The target was human pleckstrin homology-like domain family B member 1 (PHLDB1).

Target sequence: SKVCRGYLVKMGGKIKSWKKRWFVFDRLKRTLSYYVDKHETKLKGVIYFQAIEEVYYDHLRSAAKKRFFRFTMVTESPNPALTFCVKTHDRLYYMVAPSAEAMRIWMDVIVTGAE

Starting nanobody, numbered sequentially along the chain: EVQLVESGGGLVQPGGSLRLSCAASGFDFDGIMMSWVRQAPGKGLEWIGRIFTRGSTNYNPSLKSLVTISRDNSKNTLYLQMNSLRAEDTATYYCARDVKFYKNAKTGETTWYMDVWGQGTTVTVSS

Structure prediction before any mutation:
């Protein structure tokens, strides 16, 4: 409950392709970090809890369309039903969970961290 | 096709208890966070609490001692247990599904978008 680790597939920031990353949620550090792999030796990015502005289900994003002009539809997830989205001030992250169970866990921990 | 239907409301005496039910259909209930919200006559909406997909809960601090939210994913049903009811708890009670979390970066204030609501069930607390 203090730490959650696992692989998620995310859309890359610089190169727009779907990438598998090892995510580490840490309630004490108040970060959601991601690494190249499970060895946690090459950090690729950090999402600070206080920077999280939105968290939502990709396949239920119809309310989000009301706030975003049609431009936000530039990339489609390979599996929208297993995709959740985290928005910070300067970036929208799309993350694809490996299973429905994993998605439920990640959604729960990320939202409770951001609160 | 997505539906939420509340039930279990009615007349209850002060100090009494009541359990409300919310039957969900048309979506993957066990993958979605859910809230209870109430509205007293002539008043605005008041958020009661939220239950996460794996059963943890957050409550409105002013109601925390009076309510318990639970879910039975095998029956696609959300519950609200209310105890020690008072006249001010008279309201229409709604369940809603929580689909988008918002946080104001400056104030830290959080809100949620709830895209589907039930029609509500009325609770009257009266002698």
């Amino acid at each position: 409950s203090k730490v959650c680790r696992g692989y998620l597939v995310k859309m890359g920031g610089k190169i727009k392709s779907w990438k598998k990353r090892w995510f580490v949620f840490d309630r004490l550090k108040r970060t959601l970090s991601y690494y190249v792999d499970k060895h946690e030796t090459k950090l690729k990015g950090v999402i600070y809890f206080q920077a999280i502005e939105e968290v939502y289900y990709d396949h239920l994003r119809s309310a989000a369309k009301k706030r975003f002009f049609r431009f936000t539809m530039v990339t489609e997830s390979p599996n929208p039903a297993l995709t959740f989205c985290v928005k910070t001030h300067d970036r929208l992250y799309y993350m694809v969970a490996p299973s429905a169970e994993a998605m439920r866990i990640w959604m729960d921990v990320i939202v409770t961290g951001a609160e | 096709e997505v539906q939420l239907v509340e039930s279990g409301g009615g007349l209850v005496q002060p100090g009494g208890s009541l359990r409300l039910s919310c039957a969900a259909s048309g979506f993957d209930f066990d993958g979605i966070m859910m809230s209870w919200v109430r509205q007293a006559p002539g008043k605005g909406l008041e958020w009661i609490g939220r239950i996460f997909t794996r059963g943890s809960t957050n409550y409105n601090p002013s109601l925390k001692s009076l309510v318990t939210i639970s879910r039975d994913n095998s029956k696609n049903t959300l519950y609200l247990q209310m105890n020690s009811l008072r006249a001010e708890d008279t309201a229409t009670y709604y369940c809603a599904r929580d689909v988008k979390f918002y946080k104001n970066a400056k104030t830290g204030e959080t809100t949620w978008y709830m895209d589907v609501w039930g029609q509500g069930t009325t609770v009257t607390v009266s002698s």

All structures and binding effects here were computed rather than measured, and they may be mistaken.

The first design, which changed the binder's isoleucine 32 to tyrosine and methionine 33 to tryptophan, was predicted to be a far stronger binder than the start. In CDR1, Tyr32 lay against the target's Tyr57, as isoleucine had. Trp33 kept methionine's contacts with target Met107 and Val111, added packing and a backbone hydrogen bond with Tyr57, and hydrogen-bonded to Asp108. The binder's Val99 also paired backbones with target Tyr57, while its Arg97 left target Leu60. An indole plausibly suited this greasy patch edged by an acid, but the swaps came together, so neither could take sole credit. Both were carried forward.

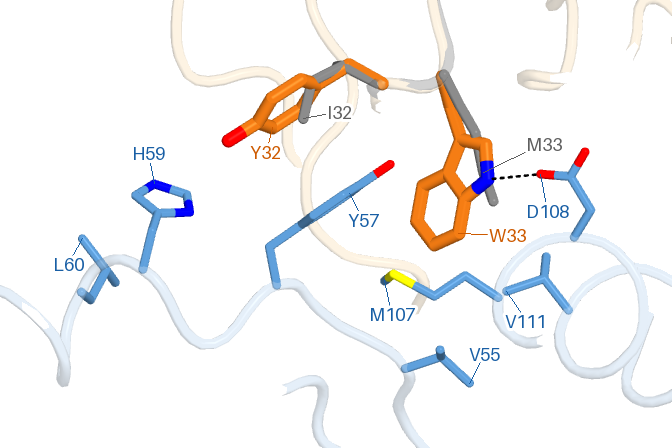
Isoleucine 32 to tyrosine and methionine 33 to tryptophan, with old side chains gray, new ones orange, and target residues including Tyr57, Met107, Asp108 and Val111 blue. In every panel, a dashed line is a polar contact in that particular model; the description keeps to bonds found in a majority of the models.

Once glycine 31 was changed to phenylalanine, the nanobody became a weaker predicted binder than the best design so far. This CDR1 position kept its backbone hydrogen bond to target Tyr57, and the ring added contacts with the target's Tyr57, Leu82, Ala100, Met103 and Arg104. More contact did not explain a loss, though the rigid ring may have fitted awkwardly. Glycine stayed.

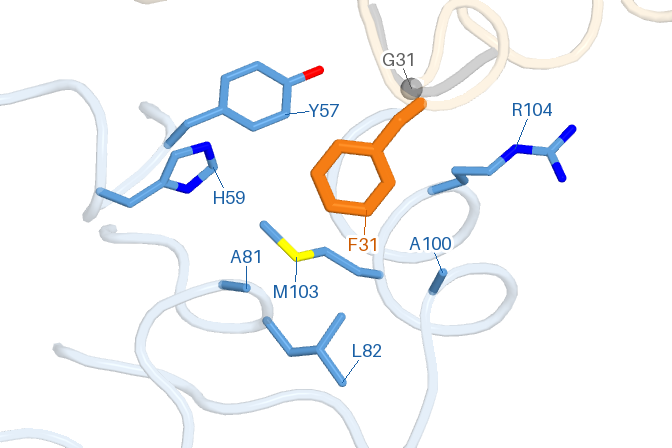
Glycine 31 to phenylalanine, with target Tyr57, Leu82, Ala100, Met103 and Arg104.

The computed effect of changing alanine 105 to tyrosine, in CDR3, was a reduction in binding. Tyrosine rested on target Glu53 just as alanine had, so its bulk found no new partner. Elsewhere, binder Phe52 slipped off target Val111 and binder Val99 lost its packing against target Tyr57, which may have outweighed a new contact between binder Tyr32 and target Leu60. The swap was dropped.

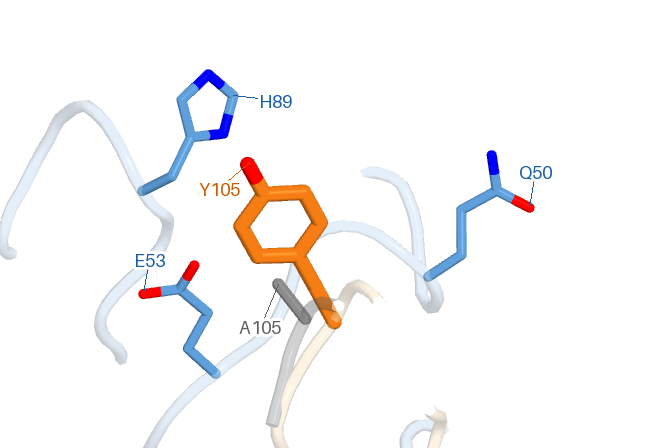
Alanine 105 to tyrosine, with target Gln50, Glu53 and His89.

The outcome of glycine 31 to proline was a predicted loss of binding. The backbone hydrogen bond to target Tyr57 survived, and proline added a contact with target Arg104, so the contacts offered no clear cause. Its ring may have constrained CDR1 unfavorably for little packing in return. Glycine again stayed.

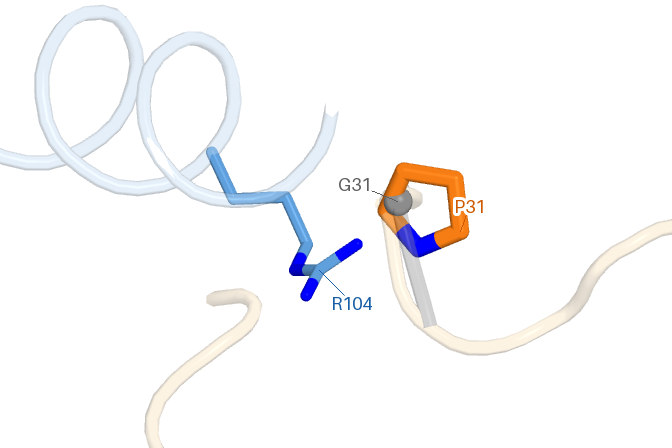
Glycine 31 to proline, with target Arg104.

Modelled affinity after changing tryptophan 112 to glycine was greatly reduced. This CDR3 tryptophan had leaned on the target's helical Val111, and without it the nanobody could not be placed reliably on the target, leaving no new contacts to interpret. The indole probably covered hydrophobic surface, supported the shape of CDR3, or both. Tryptophan was retained.

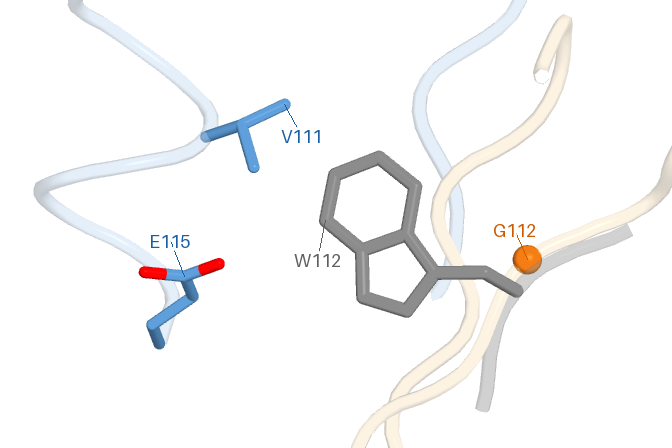
Tryptophan 112 to glycine, with target Val111 and Glu115.

For glycine 31 to leucine, the computed verdict was strongly beneficial. Leucine preserved the backbone hydrogen bond to target Tyr57 and settled against Ala100, Met103 and Arg104 on the target's helix, while binder Asp115 gained a hydrogen bond to target His59. Phenylalanine had reached those helical residues too, so shape probably mattered more than contact alone: leucine could fill the space without an aromatic ring's bulk or proline's backbone restriction. This became the best design so far.

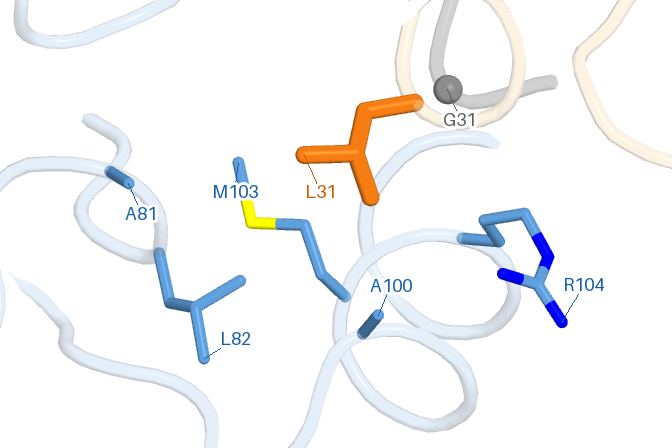
Glycine 31 to leucine, with target Ala81, Leu82, Ala100, Met103 and Arg104.

The tyrosine 102 to lysine variant was essentially no different from the best design so far in predicted binding. Both side chains lay against Glu54 on a target strand, and lysine formed no salt bridge despite its complementary charge. Binder Lys103 gained packing against target Ala114, but some contacts with target Tyr57 and His59 disappeared. Tyrosine remained at this CDR3 position.

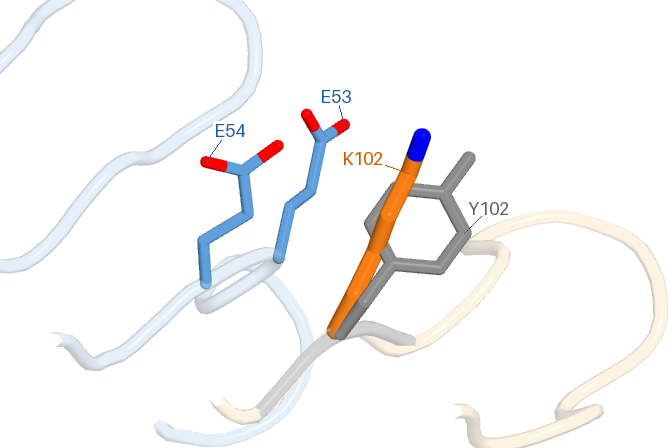
Tyrosine 102 to lysine, with target Glu53 and Glu54.

With phenylalanine 52 changed to histidine, the nanobody was modelled as neither a tighter nor a weaker binder. In CDR2, phenylalanine had touched target Asp108 and Val111, whereas the smaller, more polar ring touched only Asp108. That suggested the contact with Val111 from this position was dispensable, or was offset by binder Lys100 reaching target Leu60. The swap was not kept.

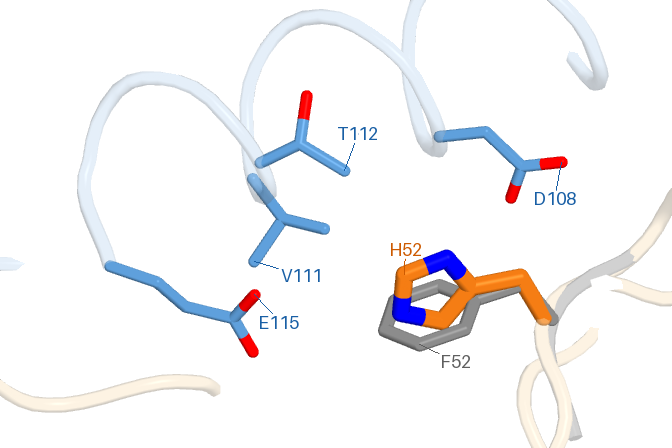
Phenylalanine 52 to histidine, with target Asp108, Val111, Thr112 and Glu115.

Judged against the best design so far, the predicted effect of tryptophan 33 to tyrosine was a reduction in binding. Tyrosine still met target Met107 and Val111 and hydrogen-bonded to Asp108, even adding bonds to the helix backbone. However, it gave up tryptophan's contacts with Val55 and Tyr57 on the target's strand, and binder Thr53 lost part of its hold on target Arg104 and Asp108. The larger indole seemed better able to span strand and helix together, and it stayed.

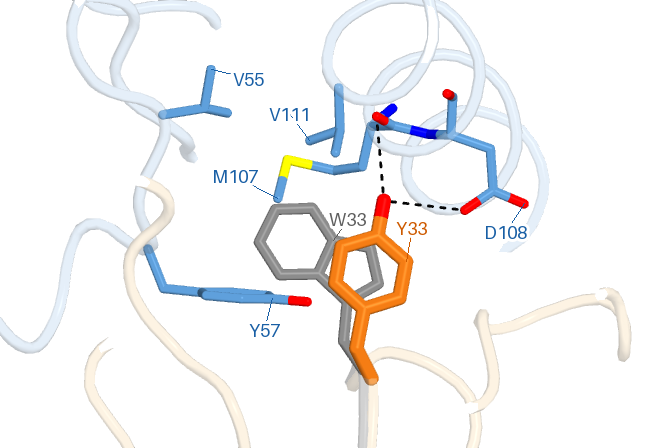
Tryptophan 33 to tyrosine, with target Val55, Tyr57, Met107, Asp108 and Val111.

Changing phenylalanine 52 to tyrosine resulted in a slight gain in predicted binding. The ring stayed on target Val111, traded its contact with Asp108 for one with Thr112, and now offered a hydrogen bond to target Glu115. That glutamate also formed a salt bridge with binder Arg50. The hydroxyl probably helped by reaching an acidic partner that neither phenylalanine nor histidine had engaged. The swap was carried forward.

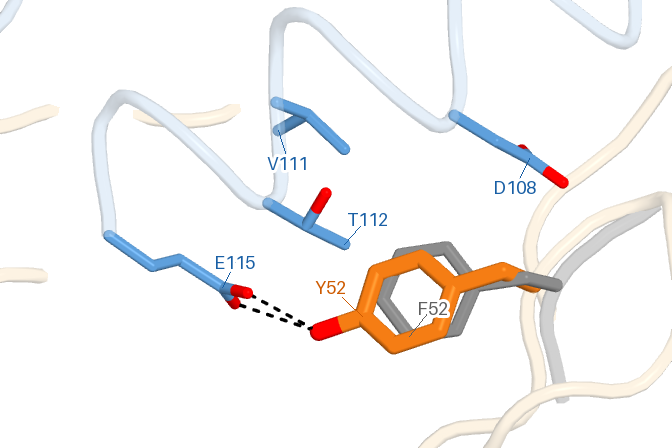
Phenylalanine 52 to tyrosine, with target Asp108, Val111, Thr112 and Glu115.

The computed verdict on alanine 105 to aspartate was that it made little difference. Where alanine had simply touched target Glu53, aspartate put a negative charge beside that acid, but it also packed against and hydrogen-bonded to target His89. Repulsion and new bonding may have roughly cancelled. The design was set aside.

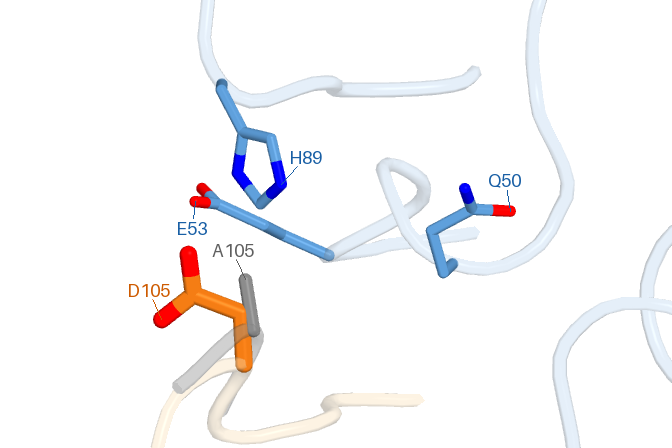
Alanine 105 to aspartate, with target Gln50, Glu53 and His89.

Predicted affinity after changing alanine 105 to proline was slightly improved. Proline sat against target Glu53 as alanine had, and nothing changed elsewhere, so the contacts did not account for the gain. A compact, uncharged ring may have steadied this stretch of CDR3 in its bound shape. This became the best design so far.

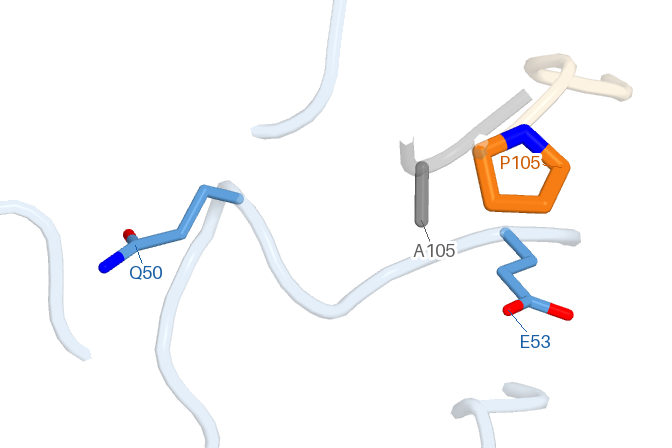
Alanine 105 to proline, with target Gln50 and Glu53.

The aspartate 98 to leucine variant was expected to bind about as well as the best design so far. Either residue at this CDR3 position only grazed target Tyr57, which probably explained why exchanging a charge for a hydrophobic group mattered so little, despite small shifts in contacts elsewhere. Aspartate was retained.

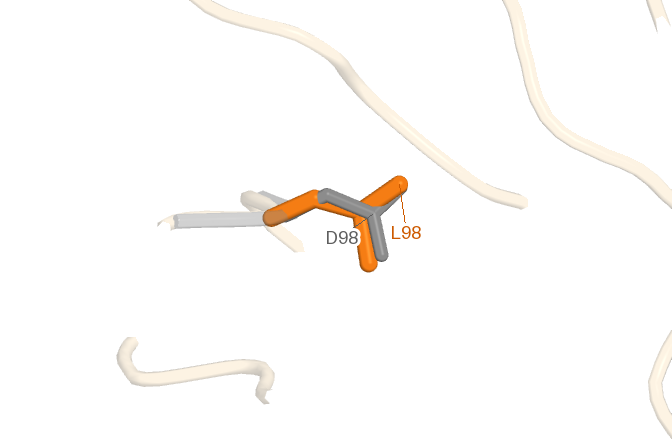
Aspartate 98 to leucine, with no target residue near enough to be drawn.

Once lysine 100 was changed to aspartate, the nanobody became a far weaker binder in the prediction. This CDR3 lysine had lain along target Glu54 and Tyr56 and formed a salt bridge with Glu54. Aspartate kept the Tyr56 contact but set like charges side by side, and the neighboring binder Phe101 lost its packing against target Val55 and Ala114. New salt bridges from the aspartate to target Arg61 and Lys65 apparently could not compensate. Lysine stayed.

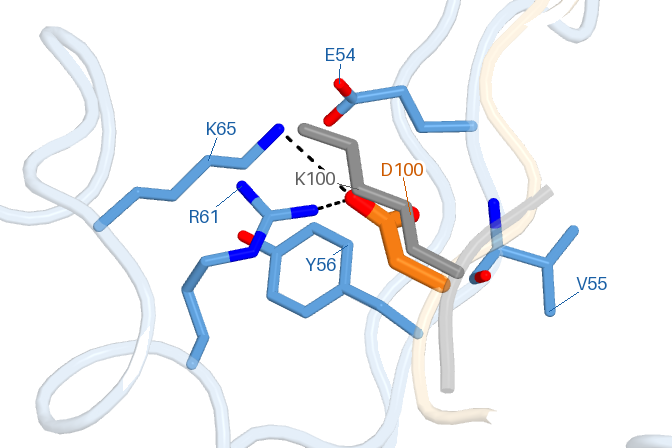
Lysine 100 to aspartate, with target Glu54, Val55, Tyr56, Arg61 and Lys65.

The best design overall carried Leu31, Tyr32, Trp33, Tyr52 and Pro105. It was predicted to bind far better than the start, with a confidently modelled interface.

Final sequence: EVQLVESGGGLVQPGGSLRLSCAASGFDFDLYWMSWVRQAPGKGLEWIGRIYTRGSTNYNPSLKSLVTISRDNSKNTLYLQMNSLRAEDTATYYCARDVKFYKNPKTGETTWYMDVWGQGTTVTVSS

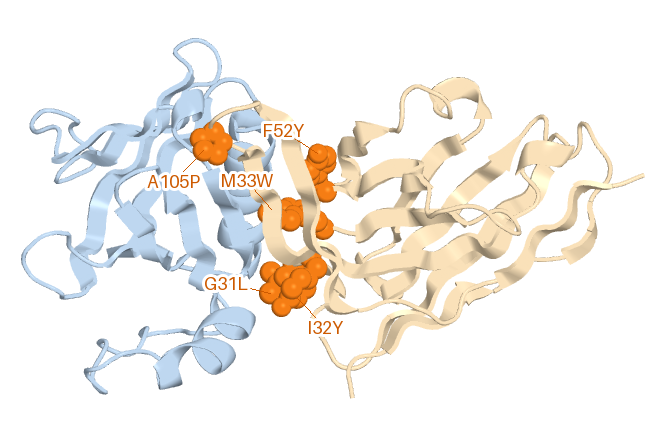
The whole final complex, with the target pale blue, the binder pale orange, and side chains that differ from the start as orange spheres.

Taken together, the predictions favored a binder that held both the target's strand from Glu53 to Tyr57 and its helix from Ala100 to Ala114. In the binder's CDR1, that meant a medium-sized aliphatic leucine at 31 against the helix and a tryptophan at 33 bridging helix and strand, alongside Tyr32, whose own contribution was never isolated. In CDR3, they favored a positive lysine at 100 facing target Glu54 and a large aromatic at 112 over target Val111. The binder's Val99, Phe101 and Lys103 paired backbones with the strand, and its Thr53 and Arg54 hydrogen-bonded to target Asp108, though none of these was varied. Smaller predicted gains came from a tyrosine at binder position 52 reaching target Glu115 and from a proline at binder position 105.

The predictions argued against phenylalanine or proline at binder position 31, tyrosine at 33 or 105, and above all an acid at 100 or removal of the side chain at 112. Positions 98 and 102 tolerated the swaps tried without benefit. Extra contacts alone were a poor guide, and the favored side chains appeared to be those whose size, shape and charge matched the surface they faced.